The binder covers one face of a small, mostly helical protein: the end of one helix, the loop after it, the next helix, and a second loop leading into a third. This surface is largely basic, with a few small nonpolar patches and a single prominent acidic residue. The target is an HTH cro/C1-type domain-containing protein from Comamonadaceae, and domains of this family commonly bind DNA. The binder is an antibody Fv. Structures and outcomes alike are computed here; no binding has been measured.

Target: MKAAEWIDKVKAARGWETDYKVAKELGITRNAISNFRGGRSQTMDEGTALKVAHALGIEPAGIIIDQVAERSKDEGLRTALHKAAAGLGLYIM

Starting design: VH: EVQLVESGGGLVQPDGSLRLSCAVSGYTSGSFQVVNWIRQTPGKGLEWVASVNSNGWKKYNPSVKGRITISRDGSKNTFYLQMNSLRAEDTAVYYCAKVDDKSEFSALAVWGQGTLVTVSS VL: DIQLTQSPSSLSASVGDRVTITCRASKSLSDDGINDLNWYQQKPGRAPKLLIYAASNLQSGVPSRFSGSGSGTDFTLTISSLQPEDFATYYCQQFDERPYTFGQGTKVEIK

In silico complex, binder last:
Amino acid sequence: MKAAEWIDKVKAARGWETDYKVAKELGITRNAISNFRGGRSQTMDEGTALKVAHALGIEPAGIIIDQVAERSKDEGLRTALHKAAAGLGLYIM
Amino acid sequence: EVQLVESGGGLVQPDGSLRLSCAVSGYTSGSFQVVNWIRQTPGKGLEWVASVNSNGWKKYNPSVKGRITISRDGSKNTFYLQMNSLRAEDTAVYYCAKVDDKSEFSALAVWGQGTLVTVSS
Amino acid sequence: DIQLTQSPSSLSASVGDRVTITCRASKSLSDDGINDLNWYQQKPGRAPKLLIYAASNLQSGVPSRFSGSGSGTDFTLTISSLQPEDFATYYCQQFDERPYTFGQGTKVEIK
């Protein structure tokens, strides 16, 4: 899942109406969100991912594994990481 | 362009029920929407009533808790305000409103025309 | 809940006058230099129309004679040269937290 999609998920889960509100509540910059939406940054760093996980009330390991898979250029590794997360019953799977 | 159209207002007896509709058109695909219900009376002015988003998240003003239910028909992009146990103080013009999908800031840039609810005494 | 108090409740002014309306919040609306305070214009029988967002930003399509200022708890809407079409009621509104709240309104009458 791309970082921008995670931002949309947290907006939906918390009833936040704008990316400005997301940035304020997560303690990240509006420029970081702009980069996610423009594709200049495809994934969240670990700090941002943890803040999103907390806001969603889900296990951080699930987001971290998803973001590592998303950064992977190897399709086999991406598939293995997503399969491993699903086998552990992580929320995002 | 995003447009909102309210409907379902009318005259109702105390303790009665009424369902208002907010039809949303022209929104950007892939964006989550939050629709806000705002009511206006001469005595209380503008009052936020409830919010609902595209995936069913809901929040109510405590002043209407237990008497109002908000819902959504995703296939028609329509949001509903079910009002029960209506009282004279619920007499108002009811608006739906939302932020502009392209706005970076939280402000109600898009409003419907309003629908009047009158609770007869 | 955040209470918003507007002043004055009503005023009369002539075309060309400078008009100032204030809004006071019961708690600071400032967070990292951004203030979640909006201004709306409402004409009789019409829905509110957004004028100013985040205290000082002019909404697209709103005449430049409208401006907003202030921070924290004290905010001002200014009409630099009042026009006949500016006869309306003006509301401030906080968007910081639910329940979203509005000021009681300021009615502007043109002579």
């Amino acid at each position: 899942m791309k970082a921008a999609e995670w931002i949309d998920k947290v907006k939906a889960a918390r009833g936040w109406e704008t990316d400005y509100k997301v940035a304020k509540e997560l303690g990240i910059t509006r420029n970081a969100i702009s980069n996610f939406r423009g594709g200049r940054s495809q994934t969240m760093d670990e700090g941002t991912a943890l803040k999103v996980a907390h806001a969603l009330g889900i296990e951080p390991a699930g987001i971290i594994i998803d973001q590592v898979a998303e950064r992977s250029k190897d399709e086999g590794l991406r598939t293995a990481l997503h399969k491993a997360a699903a086998g552990l019953g992580l929320y995002i799977m | 362009e995003v447009q909102l159209v309210e409907s379902g207002g009318g005259l109702v007896q105390p303790d009665g029920s009424l369902r208002l509709s907010c039809a949303v058109s022209g929104y950007t695909s892939g964006s989550f929407q939050v629709v806000n219900w705002i009511r206006q009376t001469p005595g209380k002015g503008l009052e936020w009533v409830a919010s609902v988003n595209s995936n069913g998240w809901k929040k109510y003003n405590p002043s209407v808790k237990g008497r109002i239910t908000i819902s959504r028909d995703g296939s028609k992009n329509t949001f509903y305000l079910q009002m029960n146990s209506l009282r004279a103080e619920d007499t108002a013009v009811y608006y739906c409103a939302k932020v502009d999908d392209k706005s970076e800031f939280s402000a109600l840039a898009v409003w419907g025309q309003g629908t009047l609810v009158t609770v007869s005494s | 809940d955040i209470q918003l108090t507007q002043s004055p409740s009503s005023l009369s002014a002539s075309v060309g006058d400078r008009v100032t309306i204030t809004c006071r919040a019961s708690k600071s609306l400032s967070d990292d230099g951004i203030n979640d305070l909006n201004w709306y214009q409402q004409k009789p029988g019409r829905a509110p129309k957004l004028l100013i967002y985040a205290a000082s930003n002019l909404q697209s399509g709103v005449p430049s004679r409208f401006s907003g200022s202030g921070s924290g708890t004290d905010f001002t809407l200014t009409i630099s040269s009042l026009q006949p079409e500016d006869f309306a009621t003006y509301y401030c509104q906080q968007f910081d937290e639910r329940p979203y709240t509005f000021g009681q309104g300021t009615k502007v009458e043109i002579k």

Numbering runs sequentially along each chain. In the starting model, VH Phe32 and Asn55 rest on target Ala12, while VH Trp57 covers target Ala13, Arg14 and Gly15. Target Glu17 meets residues from both chains. VL Asp36 and Asp96 pair with target Lys24. This is the first reference; each design below is compared with the reference of its moment.

## Design 1: VH F32G + VL R98Q + VL Y100F

VH Phe32, in CDR-H1, packs against target Ala12. In CDR-L3, VL Arg98 forms a salt bridge with target Glu17 and hydrogen-bonds to the backbone of Gly15, while VL Tyr100 hydrogen-bonds to Glu17. The replacements remove an aromatic ring, a positive charge and a hydroxyl.

The design comes out behind in the prediction, and the reference stays. The model places none of the new residues reliably. Weaker bonding to Glu17 is a likely contributor, but the three replacements cannot be separated.

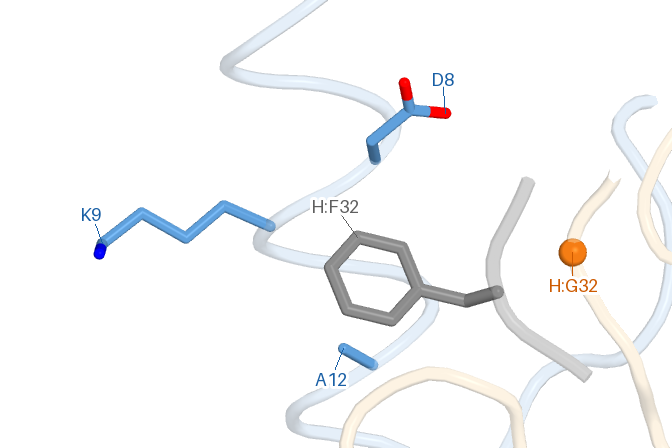
VH F32G, new side chain in orange and old in gray, laid onto the earlier pose near target Asp8, Lys9 and Ala12 in blue. These views use one predicted model apiece and draw its polar contacts as dashes; the text follows the consensus of the predictions, so the two can differ.

## Design 2: VH V99A + VL D96S + VL R98K

VH Val99, in CDR-H3, packs on target Glu17. VL Asp96 forms a salt bridge with target Lys24, and its backbone hydrogen-bonds to Lys21. VL Arg98 again engages Glu17 and Gly15; lysine keeps its charge but changes its shape.

The calculation disfavors this design, so the reference is unchanged. The new contacts are not resolved with confidence. Serine cannot supply the negative charge that faces Lys24, which probably hurts, though the other two replacements may share the blame.

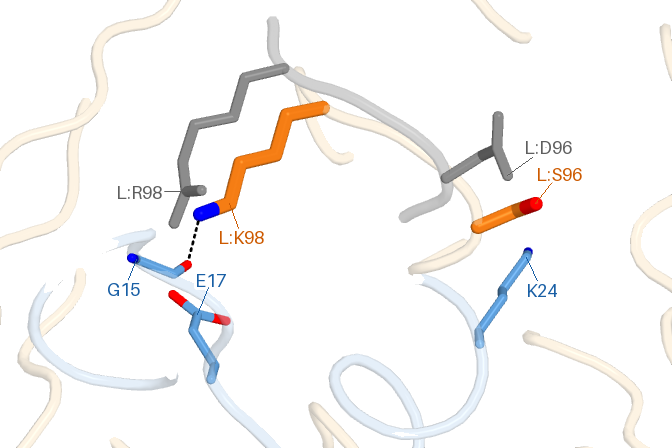
VL R98K and VL D96S near target Gly15, Glu17 and Lys24.

## Design 3: VL F95I + VL R98I

Both positions are in CDR-L3. VL Phe95 packs on target Glu17, and VL Arg98 makes its salt bridge and backbone hydrogen bond beside it. Isoleucine replaces an aromatic side chain at one position and a charged one at the other.

The modelled interface deteriorates, and the reference is kept. No trustworthy placement emerges for either isoleucine. An uncharged side chain at 98 cannot pair with Glu17, a plausible reason for the loss, but the effect of F95I is not isolated.

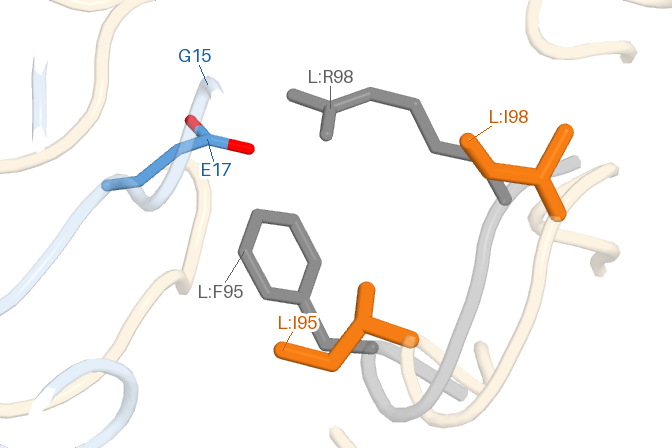
VL R98I and VL F95I, laid onto the earlier pose, near target Gly15 and Glu17.

## Design 4: VL Y100K

This single replacement tests VL Tyr100, the CDR-L3 residue that hydrogen-bonds to target Glu17. Lysine brings a positive charge toward an acidic residue but gives up the aromatic ring.

The design underperforms in silico, and the reference stays in place. The lysine's contacts are uncertain. Here the result belongs to one position: opposite charge alone apparently does not make up for losing tyrosine's combination of ring and hydroxyl.

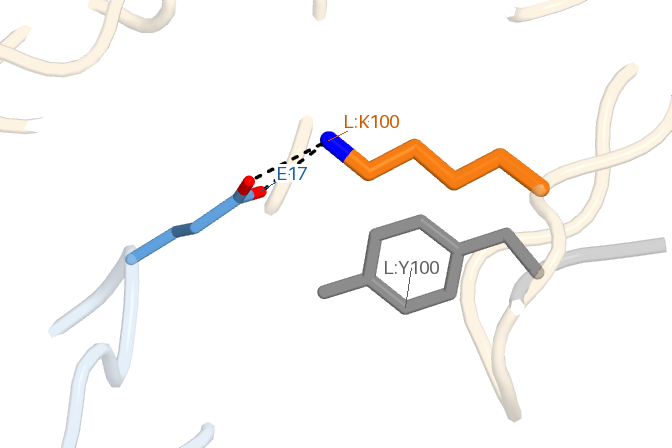
VL Y100K near target Glu17.

## Design 5: VH F32M + VH S106T + VL I34Y

VH Phe32 packs on target Ala12. VH Ser106, in CDR-H3, hydrogen-bonds to target Thr18. VL Ile34, in CDR-L1, packs on target Tyr20. The replacements are a flexible nonpolar chain, a slightly larger hydroxyl residue and an aromatic one.

This design comes out ahead in the prediction and becomes the new reference. Met32 still packs on Ala12, and Thr106 keeps the bond to Thr18. VL Tyr34 now reaches both Tyr20 and Lys24, and VH Glu104 gains a salt bridge with target Arg30. The larger VL side chain probably helps, but the gain is shared among three replacements.

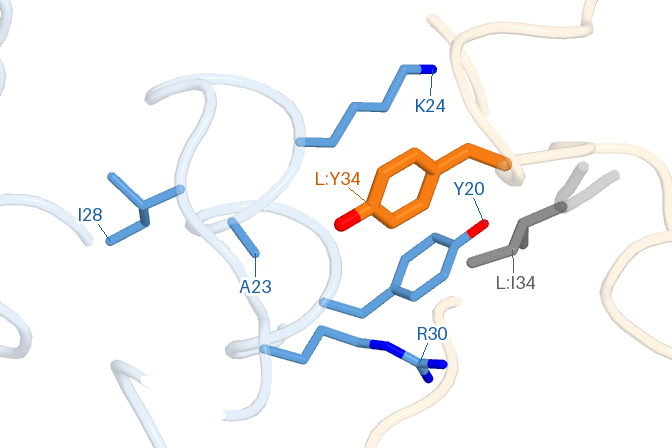
VL I34Y near target Tyr20, Ala23, Lys24, Ile28 and Arg30.

## Design 6: VH M32L + VH N36P + VH N55F

VH Met32 and Asn55, in CDR-H1 and CDR-H2, both pack on target Ala12. VH Asn36, in CDR-H1, hydrogen-bonds to target Glu17. Leucine is a branched nonpolar alternative, proline is rigid, and phenylalanine is much larger than asparagine.

The replacements are predicted to destabilize the complex by a wide margin, leaving the reference as it was. The model gives no dependable view of the new contacts. Proline's side chain cannot hydrogen-bond to Glu17, which is one likely cost among three changes.

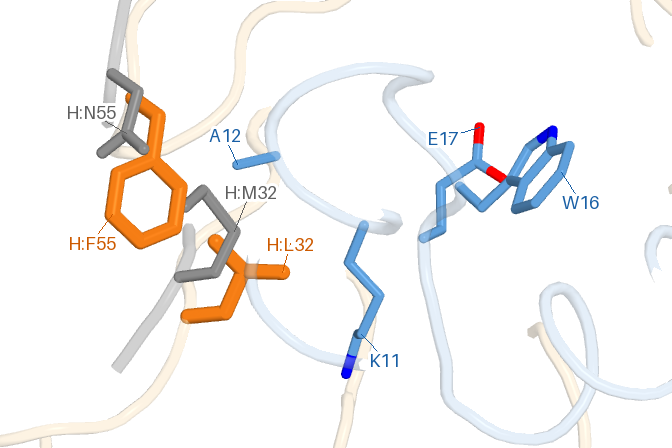
VH M32L and VH N55F near target Lys11, Ala12, Trp16 and Glu17.

## Design 7: VH M32Y + VH T106A

VH Met32 packs on target Ala12, and VH Thr106 hydrogen-bonds to target Thr18. Tyrosine adds a ring and a hydroxyl at 32; alanine removes the hydroxyl at 106.

The calculation strongly disfavors the pair, and neither replacement is carried forward. Neither new residue is placed reliably. Alanine cannot keep the side-chain hydrogen bond to Thr18, which may matter, but this design cannot say whether Tyr32 is also at fault.

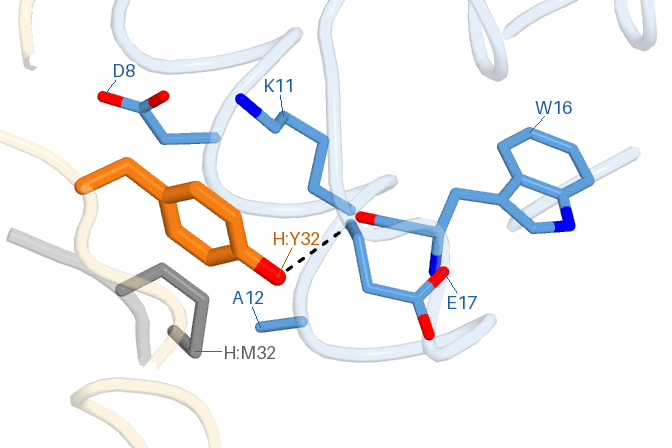
VH M32Y near target Asp8, Lys11, Ala12, Trp16 and Glu17.

## Design 8: VH V34N

VH Val34, in CDR-H1, packs on target Glu17. Asparagine is similar in size but polar.

This one replacement comes out far behind in the prediction, so the reference keeps its valine. The asparagine's contacts remain unclear. With size nearly matched, the change in polarity is the likelier problem.

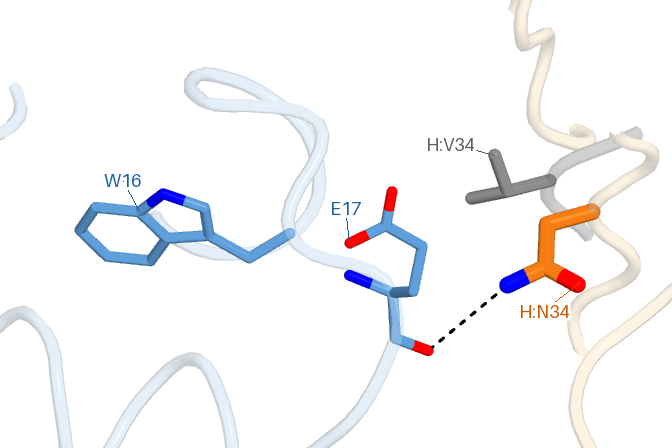
VH V34N near target Trp16 and Glu17.

## Design 9: VL D96E

VL Asp96 forms a salt bridge with target Lys24, and its backbone hydrogen-bonds to Lys21. Glutamate carries the same charge on a slightly longer side chain.

In silico, the design underperforms badly, and aspartate stays in the reference. How glutamate sits is not modelled with confidence. Since the charge is unchanged, the extra length is the likely difficulty.

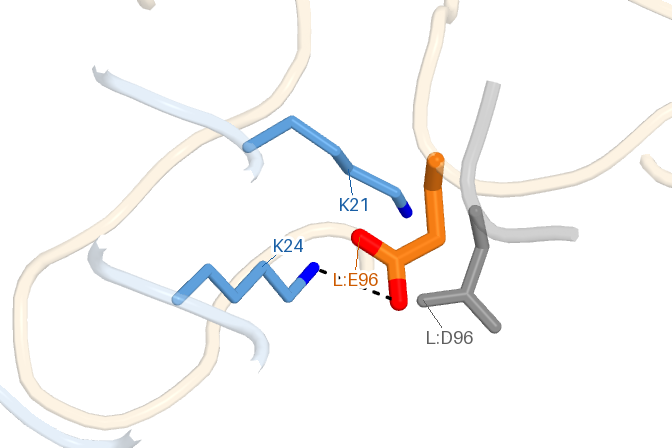
VL D96E near target Lys21 and Lys24.

## Design 10: VL D31Y

In the current reference, VL Asp31, in CDR-L1, only grazes target Lys24. Tyrosine swaps its negative charge for a large aromatic side chain with a hydroxyl.

The modelled interface improves, and Tyr31 enters the new reference. It packs on target Tyr20, Ala23, Lys24 and Gly27, and its side chain hydrogen-bonds to the backbone of Ala23 and Ile28. VL Asp32 also gains a bond to the backbone of Arg30. VL Asp36 loses its polar contacts with Tyr20 and Lys24, a cost that the broader contact of Tyr31 appears to outweigh.

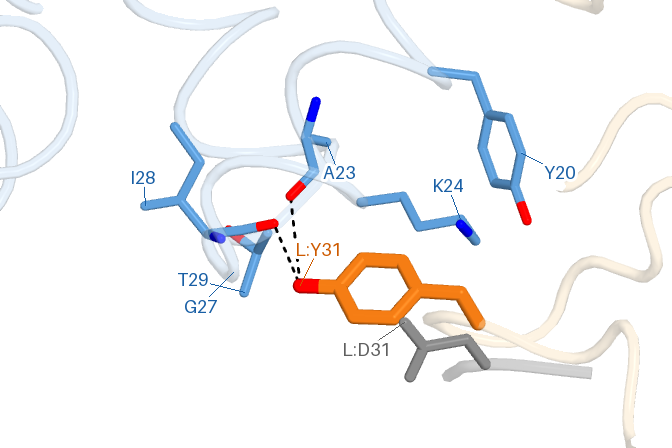
VL D31Y, with the old binder laid onto the new pose, near target Tyr20, Ala23, Lys24, Gly27, Ile28 and Thr29.

## Design 11: VH S103D

VH Ser103, in CDR-H3, lies at the fringe of the interface, close to target Thr18. Aspartate adds a negative charge there.

The prediction is essentially level, and the reference keeps serine. Asp103 makes no lasting contact with the target, which fits the lack of a clear effect.

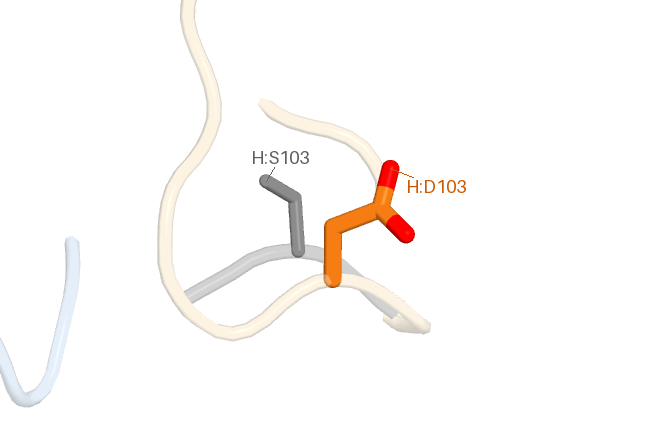
VH S103D, with no target residue close enough to be drawn.

## Design 12: VL Y31F + VL R98K

VL Tyr31 combines broad packing with hydrogen bonds to the backbone of target Ala23 and Ile28. VL Arg98 holds target Glu17 and the backbone of Gly15. Phenylalanine keeps the ring without the hydroxyl; lysine keeps the charge.

The calculation disfavors the pair, and the reference remains. Phe31 still packs on Tyr20, Ala23 and Lys24 but loses both hydrogen bonds. Lys98 merely skirts Gly15 and no longer pairs with Glu17. Either loss could explain the result.

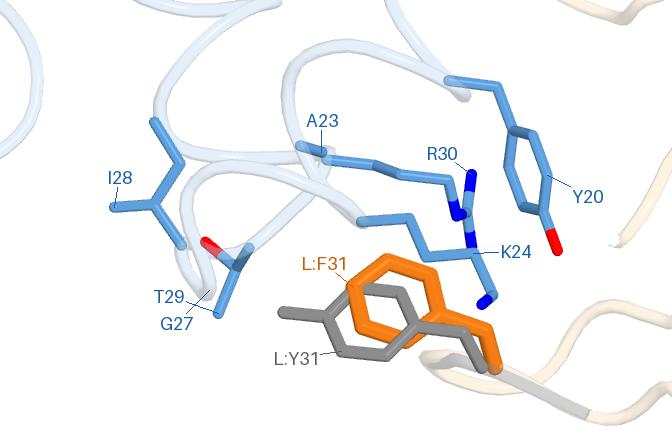
VL Y31F near target Tyr20, Ala23, Lys24, Gly27, Ile28, Thr29 and Arg30.

## Design 13: VL Y31D + VL D96E + VL E97S

VL Tyr31 spans the target's Tyr20 to Ile28 region, VL Asp96 pairs with target Lys24, and VL Glu97 sits near target Lys21 with little contact. The replacements restore aspartate at 31, lengthen the acid at 96 and remove a charge at 97.

The trio is predicted to destabilize the complex strongly, and none of it is adopted. Asp31 packs only on Lys24, while Ser97 has no stable contact. Glu96 retains its salt bridge, so its contacts alone do not explain the large drop; the lost reach of Tyr31 is a likely part of it.

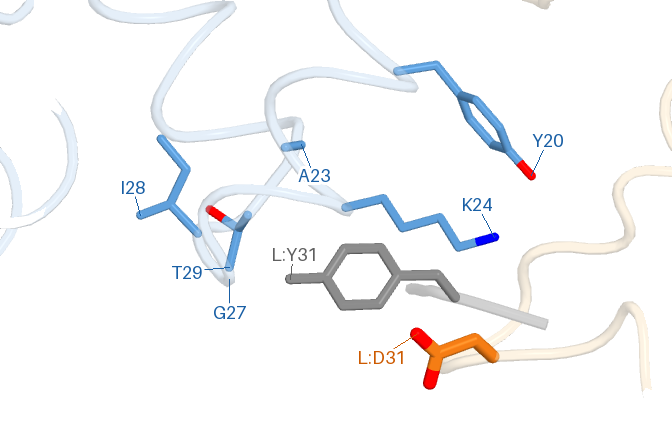
VL Y31D near target Tyr20, Ala23, Lys24, Gly27, Ile28 and Thr29.

## Design 14: VH V34G

VH Val34 packs on target Glu17. Glycine removes its side chain altogether.

The design falls far behind in the prediction, and valine stays in the reference. The local pose is unreliable, but glycine has no side chain with which to replace the packing.

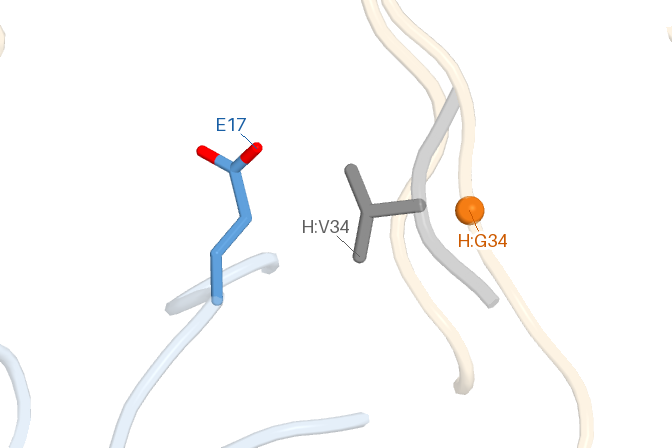
VH V34G, laid onto the earlier pose, near target Glu17.

## Design 15: VH V34I + VH T106S + VL Y31D

VH Val34 packs on target Glu17, VH Thr106 bonds to target Thr18, and VL Tyr31 makes its wide contact with the target. Isoleucine is slightly larger than valine, serine keeps a hydroxyl, and aspartate is the smaller, charged option at 31.

The combination underperforms in silico, so the reference holds. Ile34 reaches Gly15 as well as Glu17, and Ser106 keeps its hydrogen bond. Asp31, however, touches only Lys24, making the lost tyrosine contacts the likeliest cause, though not a proven one.

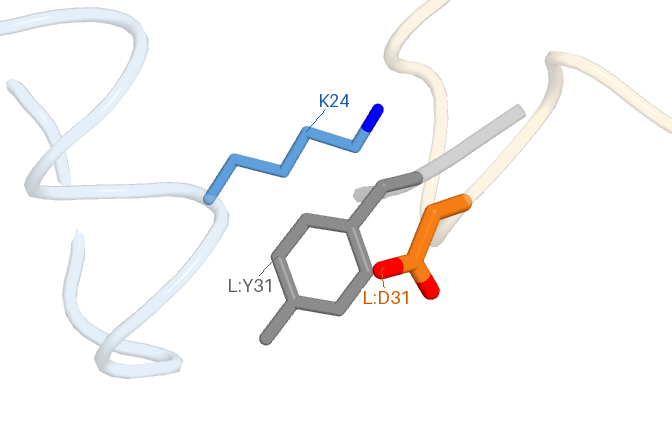
VL Y31D, with the old binder laid onto the new pose, near target Lys24.

## Design 16: VH W57H + VH E104W + VL Y31D

VH Trp57 packs on target Arg14 and Gly15. VH Glu104 forms a salt bridge with target Arg30, and its backbone hydrogen-bonds to Thr18. VL Tyr31 packs broadly, as before. Histidine is a smaller ring, tryptophan trades charge for bulk, and aspartate gives up the ring at 31.

The modelled interface deteriorates sharply, and the reference is retained. His57 shifts to Ala12 and Ala13. Trp104 packs on Asp19, Tyr20, Ala23, Arg30 and Ile33, but the salt bridge is gone, as is VH Asn36's bond to Glu17. Added bulk seemingly does not repay these losses, though no single replacement can be blamed.

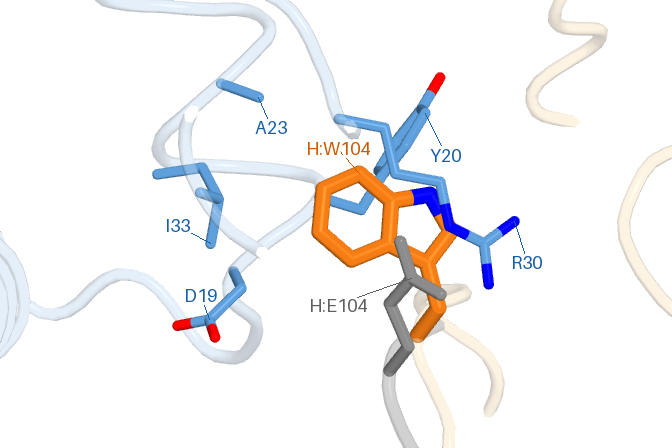
VH E104W near target Asp19, Tyr20, Ala23, Arg30 and Ile33.

## Design 17: VH M32Y + VH T106S

VH Met32 packs on target Ala12, and VH Thr106 hydrogen-bonds to target Thr18. Tyrosine brings a polar ring to 32, while serine keeps a smaller hydroxyl residue at 106.

The calculation favors this design, which becomes the reference. Tyr32 packs on Lys11 and Ala12, and its side chain hydrogen-bonds to the backbone of Lys11 and Trp16. Ser106 only brushes Thr18 and Tyr20, and VL Tyr31 loses its bond to Ala23. The new contacts of Tyr32 probably drive the gain, although the pair was changed together.

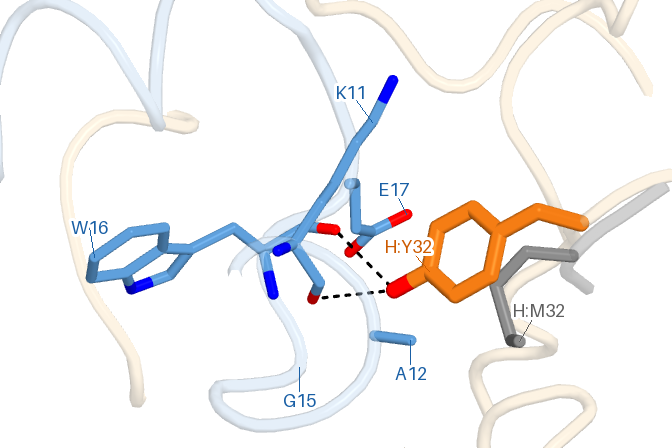
VH M32Y near target Lys11, Ala12, Gly15, Trp16 and Glu17.

## The overall best

Design 17 is the overall best, and it is predicted to bind far better than the starting design. Position 106 has returned to serine, so the net changes are VH F32Y + VL D31Y + VL I34Y. Confidence in the modelled interface is moderate.

Final design: VH: EVQLVESGGGLVQPDGSLRLSCAVSGYTSGSYQVVNWIRQTPGKGLEWVASVNSNGWKKYNPSVKGRITISRDGSKNTFYLQMNSLRAEDTAVYYCAKVDDKSEFSALAVWGQGTLVTVSS VL: DIQLTQSPSSLSASVGDRVTITCRASKSLSYDGYNDLNWYQQKPGRAPKLLIYAASNLQSGVPSRFSGSGSGTDFTLTISSLQPEDFATYYCQQFDERPYTFGQGTKVEIK

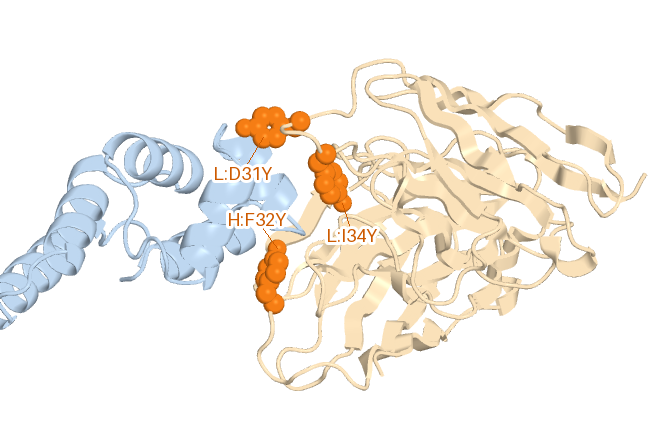
The whole final complex, with the target in pale blue, the binder in pale orange and the side chains that differ from the start as orange spheres.

## What this target wants from a binder

The predictions favor tyrosines that combine packing with polar contact. VL Tyr31 has the clearest support, because D31Y succeeds alone; every design that replaces this tyrosine falls behind, though always with other changes. VL Tyr34 and VH Tyr32 look useful, but their gains came in combinations. VH Tyr32 also appears in a design that fared far worse, alongside Ala106 and before VL Tyr31 was present, so keeping a hydroxyl at VH 106 is a sensible but unproven precaution.

Around target Glu17, the predictions favor a small nonpolar side chain at VH 34: asparagine and glycine each fail alone, while isoleucine is unresolved. VL Tyr100 is best left alone, since lysine there is disfavored by itself. Arginine at VL 98 looks valuable, as glutamine, lysine and isoleucine all appear in losing designs, but never on their own.

Facing target Lys24, VL 96 needs an acid, and specifically aspartate: even glutamate is strongly disfavored alone. VH Asn36, Trp57 and Glu104 also seem worth keeping, with less certainty because their replacements were only tried in groups. What to avoid is trading a well-fitted polar or charged contact for bulk, or assuming that matching charge is enough.